# Editing a nanobody against tellurite resistance protein TerB

The starting design is a 117-residue nanobody resting against a mostly helical surface of its target, tellurite resistance protein TerB. All structures and outcomes here are computed predictions, not measurements.

Target sequence: MDLNKLMQMAIEHQQQQEASKLQHNATFELLALTFIRTVPPVQREQELSLSMKEVIDNAGYLDDEQEEIFLELMGNAKNIVIDMAITMETSR

Starting design: EVQLVESGGGLVQPGGSLTLSCAASGFISRIKYTAWYRQAPGKKRELVAFILSSGTTEYMDSVKGRFTISRDNAKNSVYLQMNSLRAEDTAVYYCAARFEGLRGKSWGQGTLVTVSS

Computed backbone of the complex, before any changes:
């Protein structure tokens, strides 16, 4: 195997890892948004606060990008009535 | 290399107030969040409060309304204002921060708060 072939294989592997990570993060974001939509508004502050505390207590359980996605979505949702959840309830 | 240094602990009477500080120094990457933990003798360490880079704050139930976490980005410092202190707040208080690019949380060495008559 020559050096050029080895370098090409390494580049292709890195590109595949990057594409897989983007899809993984997008799927995780959808799951987190779905979770928010299922939390009843009266329970939202408590449930989302507990979820954020759990992630912070267990730093390293999620990868760095997922941790940031999760904490920011939960923090925003905790402080705001989720318009997406209202829209989903009225959409049929 | 990053260091977190807590200060402001001490002895205070029930109903009193203290302000804890957590200063970050060294080669500092972006801080994703800062949290205060405490550990009383014979008990597990527990999360007290945190502040995200967005400014979102959260508190454990037993300290809500009494403690306030805040941040001064210019000084790379986070503060915990503790009011209406009770004997059960007696503990060693630790700050912990999550820095971009570092694995896990970085921890300070702790500052002792004693609430006693």

Numbering is sequential along each chain, without an antibody scheme. The binder's Tyr33 (CDR1), Phe50 and Leu52 (CDR2) and Leu47 (framework) cover a hydrophobic patch formed by target Met52, Ile56 and Leu71. Beside it, binder Arg30, Lys32 and Arg98 form salt bridges with an acidic cluster, target Asp64, Glu67 and Glu68. Binder Glu58 reaches target Ser49 and Lys78.

Each round edits the reference, meaning the best design so far.

## Round 1

If we introduce Phe50→Glu + Thr57→Glu, should we expect the binder to improve?

Prediction: No, expect a large decline, with no reliable placement on the target. Binder Phe50 normally covers target Met52 and Ile56, while Thr57 only grazes target Lys78. Burying a charge at position 50 is a plausible cause, though neither edit is isolated.

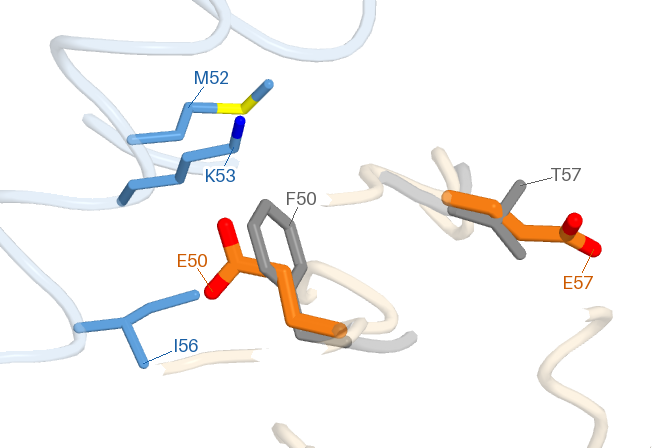
Phe50→Glu + Thr57→Glu is overlaid on the earlier pose, with old side chains gray, new ones orange, and target Met52, Lys53 and Ile56 blue. Throughout, dashed lines are the polar contacts of just the one model drawn; the text counts only contacts that most of the models share.

## Round 2

Is Glu58→Asp predicted to improve on the reference?

Prediction: Yes, an improvement, and it is carried forward. The shorter CDR2 side chain keeps its hydrogen bond to target Ser49 and trades a salt bridge with target Lys78 for packing against it. Binder Leu47 loses contact with target Ile56. A compact residue may fit better here, though the contacts show no obvious gain.

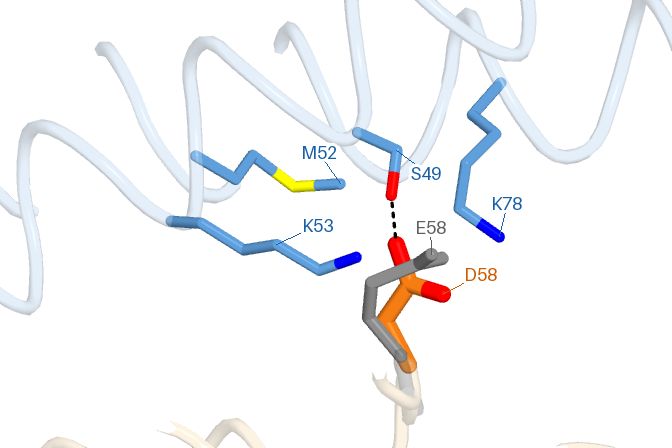
Glu58→Asp appears with target Ser49, Met52, Lys53 and Lys78.

## Round 3

Which bin suits Thr57→Trp: stronger binder, weaker binder or no change?

Prediction: A much weaker binder, with no dependable pose. Thr57 in CDR2 hardly meets target Lys78, so lost contact explains little. The bulky indole may disturb the loop.

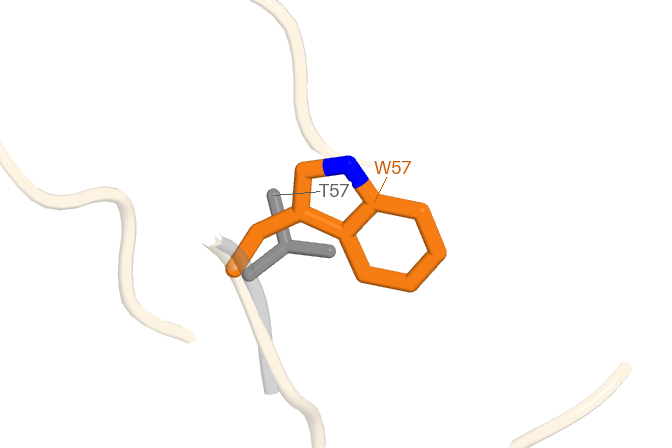
Thr57→Trp is overlaid on the earlier pose, with no target residue close enough to draw.

## Round 4

Would Ile28→Thr be expected to raise or lower binding?

Prediction: Neither; binding likely stays about the same. This CDR1 position makes no lasting target contact with either side chain, which probably explains the tolerance.

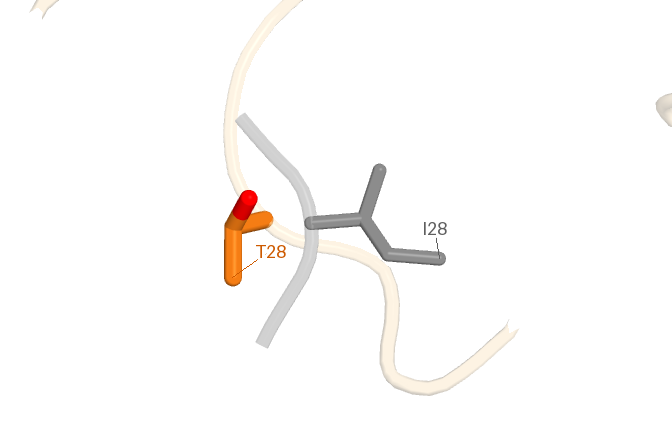
Ile28→Thr appears with no target residue within drawing range.

## Round 5

Should we expect Tyr33→Trp + Thr57→Asp to improve the binder?

Prediction: No, expect no meaningful change, so the reference stays. Binder Trp33 still touches target Ile56 and hydrogen-bonds to target Glu67, but its other packing shifts from target Glu67 and Leu71 to Ala59. Binder Asp57 remains peripheral. Binder Leu47 regains target Ile56 while Lys32 stops pressing on target Glu68, so gains and losses may cancel.

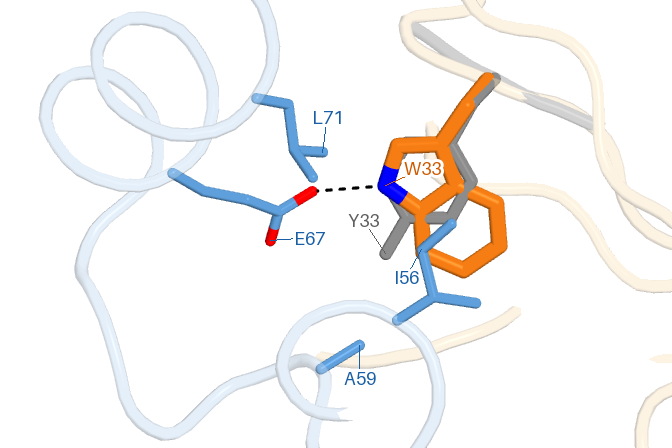
Tyr33→Trp appears with target Ile56, Ala59, Glu67 and Leu71.

## Round 6

Is the Leu52→Tyr variant predicted to be an improvement?

Prediction: No, a large step backward, leaving the pose uncertain. Binder Leu52 nestles against target Leu71, and a larger ring with a polar tip probably fits that hydrophobic spot poorly.

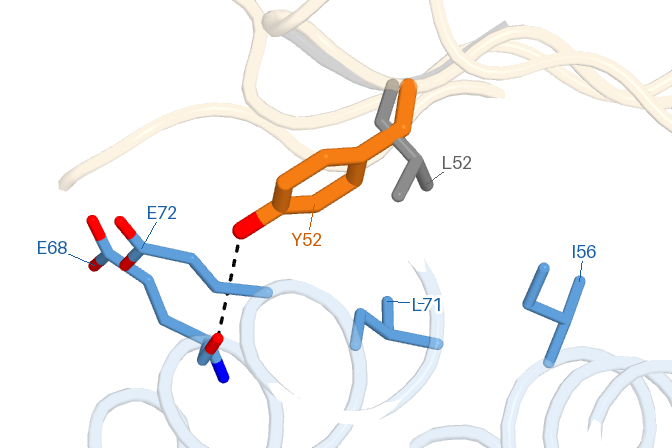
Leu52→Tyr appears with target Ile56, Glu68, Leu71 and Glu72.

## Round 7

Where does Lys32→Arg + Thr56→Asn belong: stronger, weaker or unchanged?

Prediction: Essentially unchanged. Binder Arg32 keeps the hydrogen bond to the backbone of target Asp64, while its salt bridge moves from target Glu67 to Glu68. Binder Asn56 stays against target Gly75 and adds hydrogen bonds to target Asn76 and Asn79. These may merely replace bonds to water.

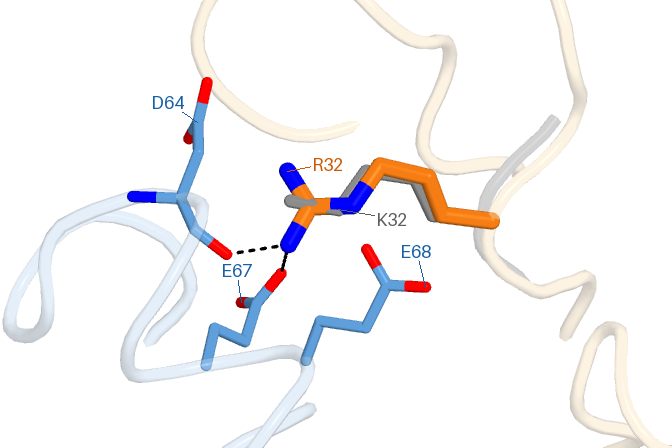
Lys32→Arg appears with target Asp64, Glu67 and Glu68.

## Round 8

Would Ser53→Ile + Ser54→Gly raise or lower binding?

Prediction: Neither, most likely. Both CDR2 serines only brush target Glu72 in the reference, and their replacements make no persistent contact, so there seems little to lose.

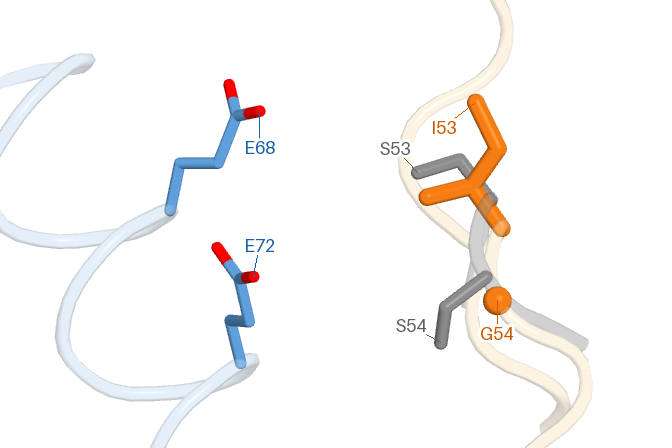
Ser53→Ile + Ser54→Gly appears with target Glu68 and Glu72.

## Round 9

If we introduce Arg98→Asn, should the binder improve?

Prediction: No, expect a decline. This CDR3 arginine forms salt bridges with target Asp64 and Glu67, whereas asparagine only hydrogen-bonds to the latter. The acidic cluster appears to favor a long, positive side chain.

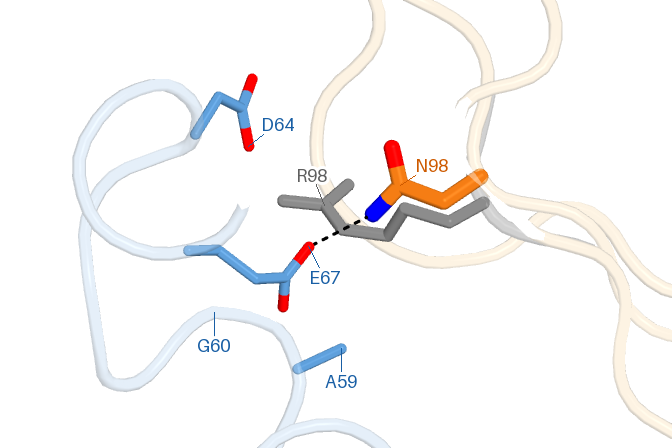
Arg98→Asn appears with target Ala59, Gly60, Asp64 and Glu67.

## Round 10

Is Asp58→Tyr + Gly104→Arg predicted to improve on the reference?

Prediction: No, a large step backward, without a credible binding pose. Tyrosine may crowd the space by target Ser49 and Lys78. Arginine could also disrupt CDR3, where Gly104 skims target Ala59, so the cause is unresolved.

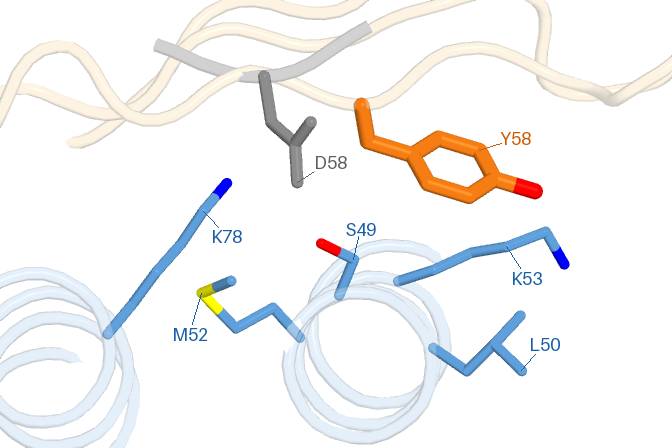
Asp58→Tyr appears with target residues including Ser49, Lys53 and Lys78.

## Round 11

Does Phe50→Met sort as stronger, weaker or unchanged?

Prediction: A weaker binder. Methionine still contacts target Met52 and Ile56. Binder Leu52 gains target Met52, while Arg98 loses its packing against target Glu67. A rigid, flat ring probably fills this patch better than a flexible chain.

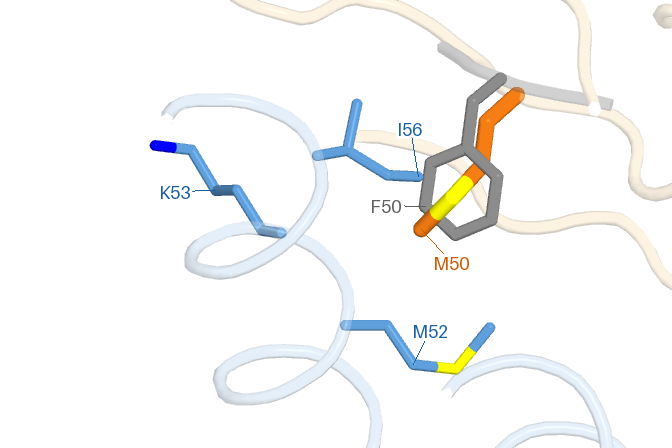
Phe50→Met appears with target Met52, Lys53 and Ile56.

## Round 12

Would Ser54→Arg be expected to raise or lower binding?

Prediction: Neither; binding likely stays similar. Where the binder's serine scarcely reaches target Glu72, arginine lies against it and forms a salt bridge. The cost of ordering and desolvating a long side chain may offset that gain.

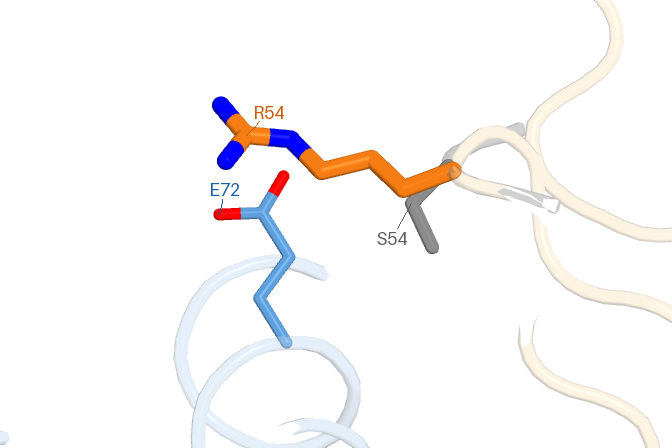
Ser54→Arg appears with target Glu72.

## Round 13

Should we expect improvement from Tyr33→Pro + Gly101→Ser?

Prediction: No, expect a steep decline and no settled pose. Proline removes the ring that meets target Ile56, Glu67 and Leu71, and may distort CDR1. Binder Gly101 only grazes target Asp64, but its replacement could contribute too.

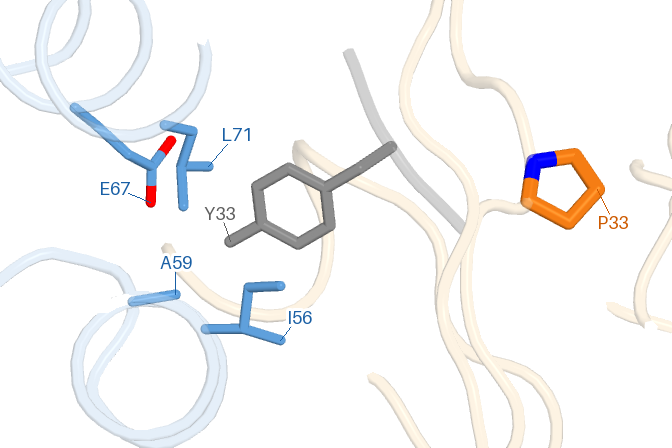
Tyr33→Pro is overlaid on the earlier pose beside target Ile56, Ala59, Glu67 and Leu71.

## Round 14

Is the Arg98→His variant predicted to be an improvement?

Prediction: No, a large step backward, with no trustworthy placement. Histidine is shorter and mostly neutral, so it presumably cannot replace arginine's salt bridges to target Asp64 and Glu67.

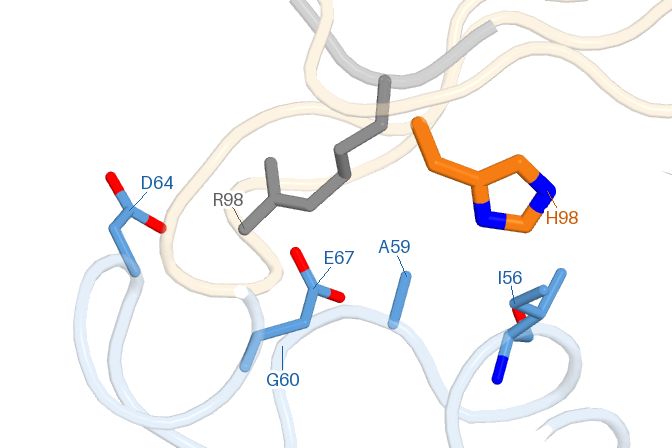
Arg98→His is overlaid on the earlier pose beside target residues including Asp64 and Glu67.

## Round 15

Which bin fits Leu52→His + Asp58→Gln: stronger, weaker or unchanged?

Prediction: Much weaker, with the pose in doubt. Histidine puts a polar ring where leucine meets target Leu71, and glutamine lengthens the side chain facing target Ser49 and Lys78. Either could be responsible.

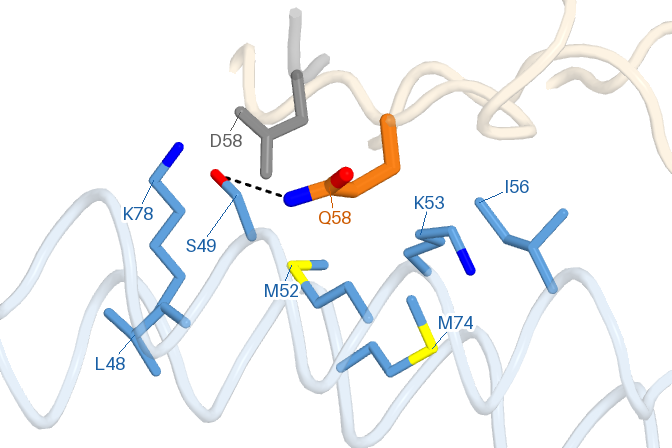
Asp58→Gln appears with target residues including Ser49, Met52 and Lys78.

## Round 16

Relative to the reference, would Ala35→Leu raise or lower binding?

Prediction: Lower it sharply, most likely, and no convincing pose emerges. Ala35 in CDR1 makes only glancing contact with target Ile56, but there may be no room for a larger residue beside the hydrophobic patch.

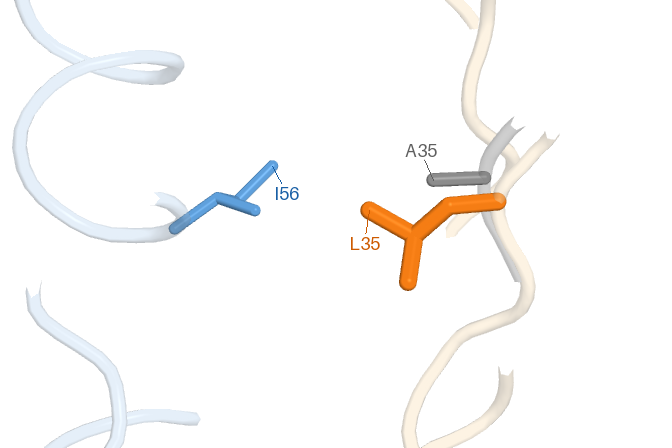
Ala35→Leu appears with target Ile56.

## Round 17

If we introduce Tyr33→Phe + Asp58→Thr, should the binder improve?

Prediction: Yes, improvement is expected, and both edits enter the reference. Binder Phe33 keeps target Ile56 and Leu71 but gives up target Glu67. Binder Thr58 rests against target Ser49 and Lys78, its hydrogen bond now going to the lysine.

In the binder's framework, Leu47 regains target Ile56, Met60 meets target Lys53, and Lys64 forms a salt bridge with target Glu45. The pair may seat the nanobody better, though neither edit can be credited alone.

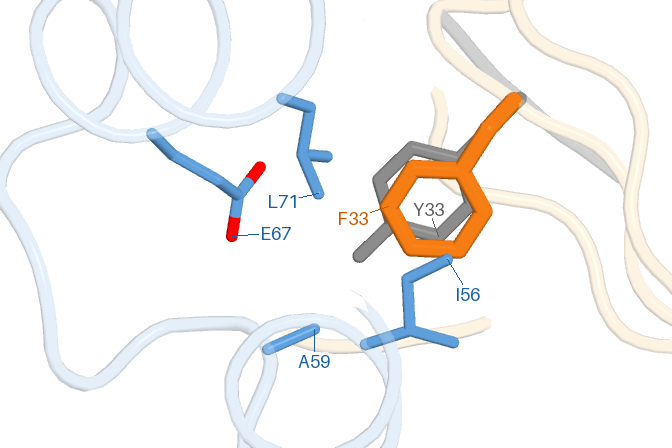
Tyr33→Phe appears with target Ile56, Ala59, Glu67 and Leu71.

## Round 18

Is Ser53→Val + Ser54→Asn predicted to improve on the new reference?

Prediction: No, a step backward. In this reference, binder Ser54 hydrogen-bonds to target Glu72. Asn54 bonds to target Asn76 instead, and Val53 loses serine's faint contacts. Binder Lys32 and Leu47 also lose packing, and Thr58 its hydrogen bond, suggesting that the pair unsettles the wider fit.

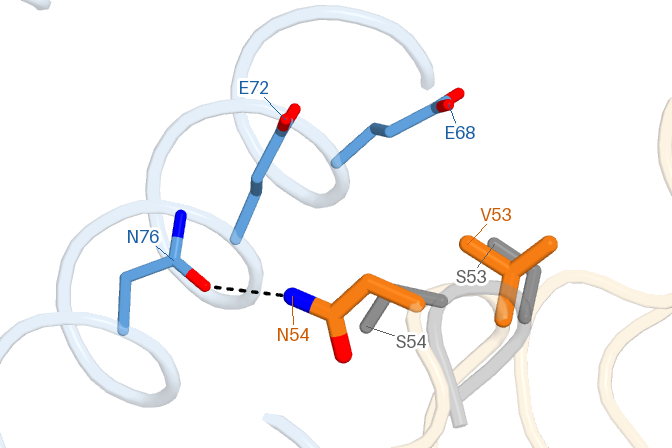
Ser53→Val + Ser54→Asn appears with target Glu68, Glu72 and Asn76.

## Round 19

On this reference, does Arg98→Asn sort as stronger, weaker or unchanged?

Prediction: Much weaker. Binder Asn98 touches target Ala59 but loses both salt bridges, and lacks the hydrogen bond to target Glu67 seen in round 9. New bonds from binder Lys32 and Gly101 to target Asp64 apparently cannot compensate.

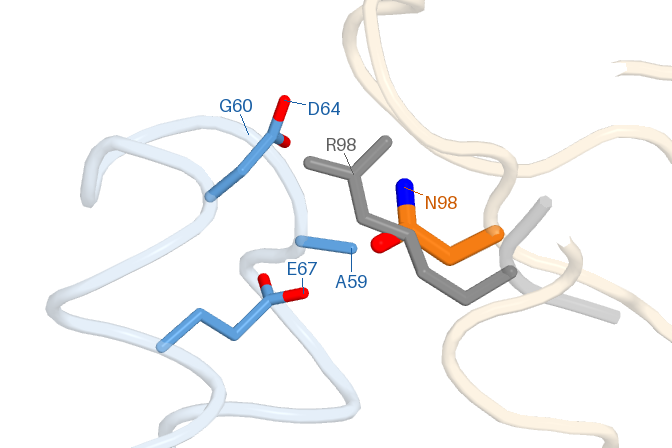
Arg98→Asn appears beside target Ala59, Gly60, Asp64 and Glu67.

## What does this target want from a binder?

The best design comes from round 17 and differs from the start by Tyr33→Phe + Glu58→Thr. It is predicted to be far better than the starting design, with moderate confidence in its interface.

Final design: EVQLVESGGGLVQPGGSLTLSCAASGFISRIKFTAWYRQAPGKKRELVAFILSSGTTTYMDSVKGRFTISRDNAKNSVYLQMNSLRAEDTAVYYCAARFEGLRGKSWGQGTLVTVSS

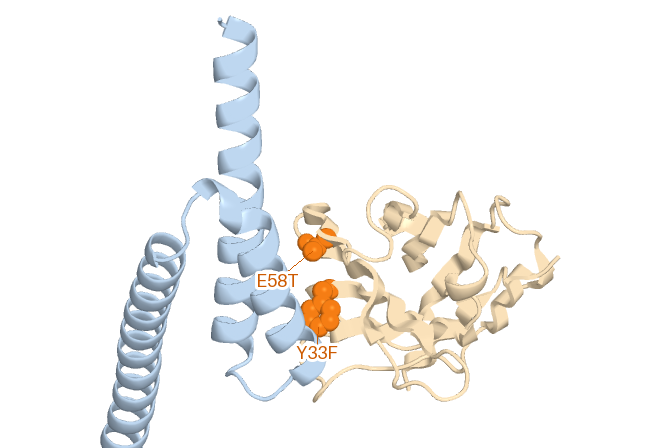
The final complex shows the target in pale blue, the binder in pale orange, and the changed side chains, Phe33 and Thr58, as orange spheres.

The predictions favor close hydrophobic cover for target Met52, Ile56 and Leu71: an aromatic ring at binder position 33, phenylalanine at 50 and leucine at 52, with a small alanine at 35. They also favor binder Arg98 facing target Asp64 and Glu67, and a short polar residue at binder position 58, best as threonine paired with Phe33.

They argue against replacing binder Phe50, Leu52 or Arg98, and against bulky residues at 35 or 57. Extra polar contacts from binder positions 54 and 56 bring no clear predicted gain, so fit at the central patch seems to matter more than added bonds around it.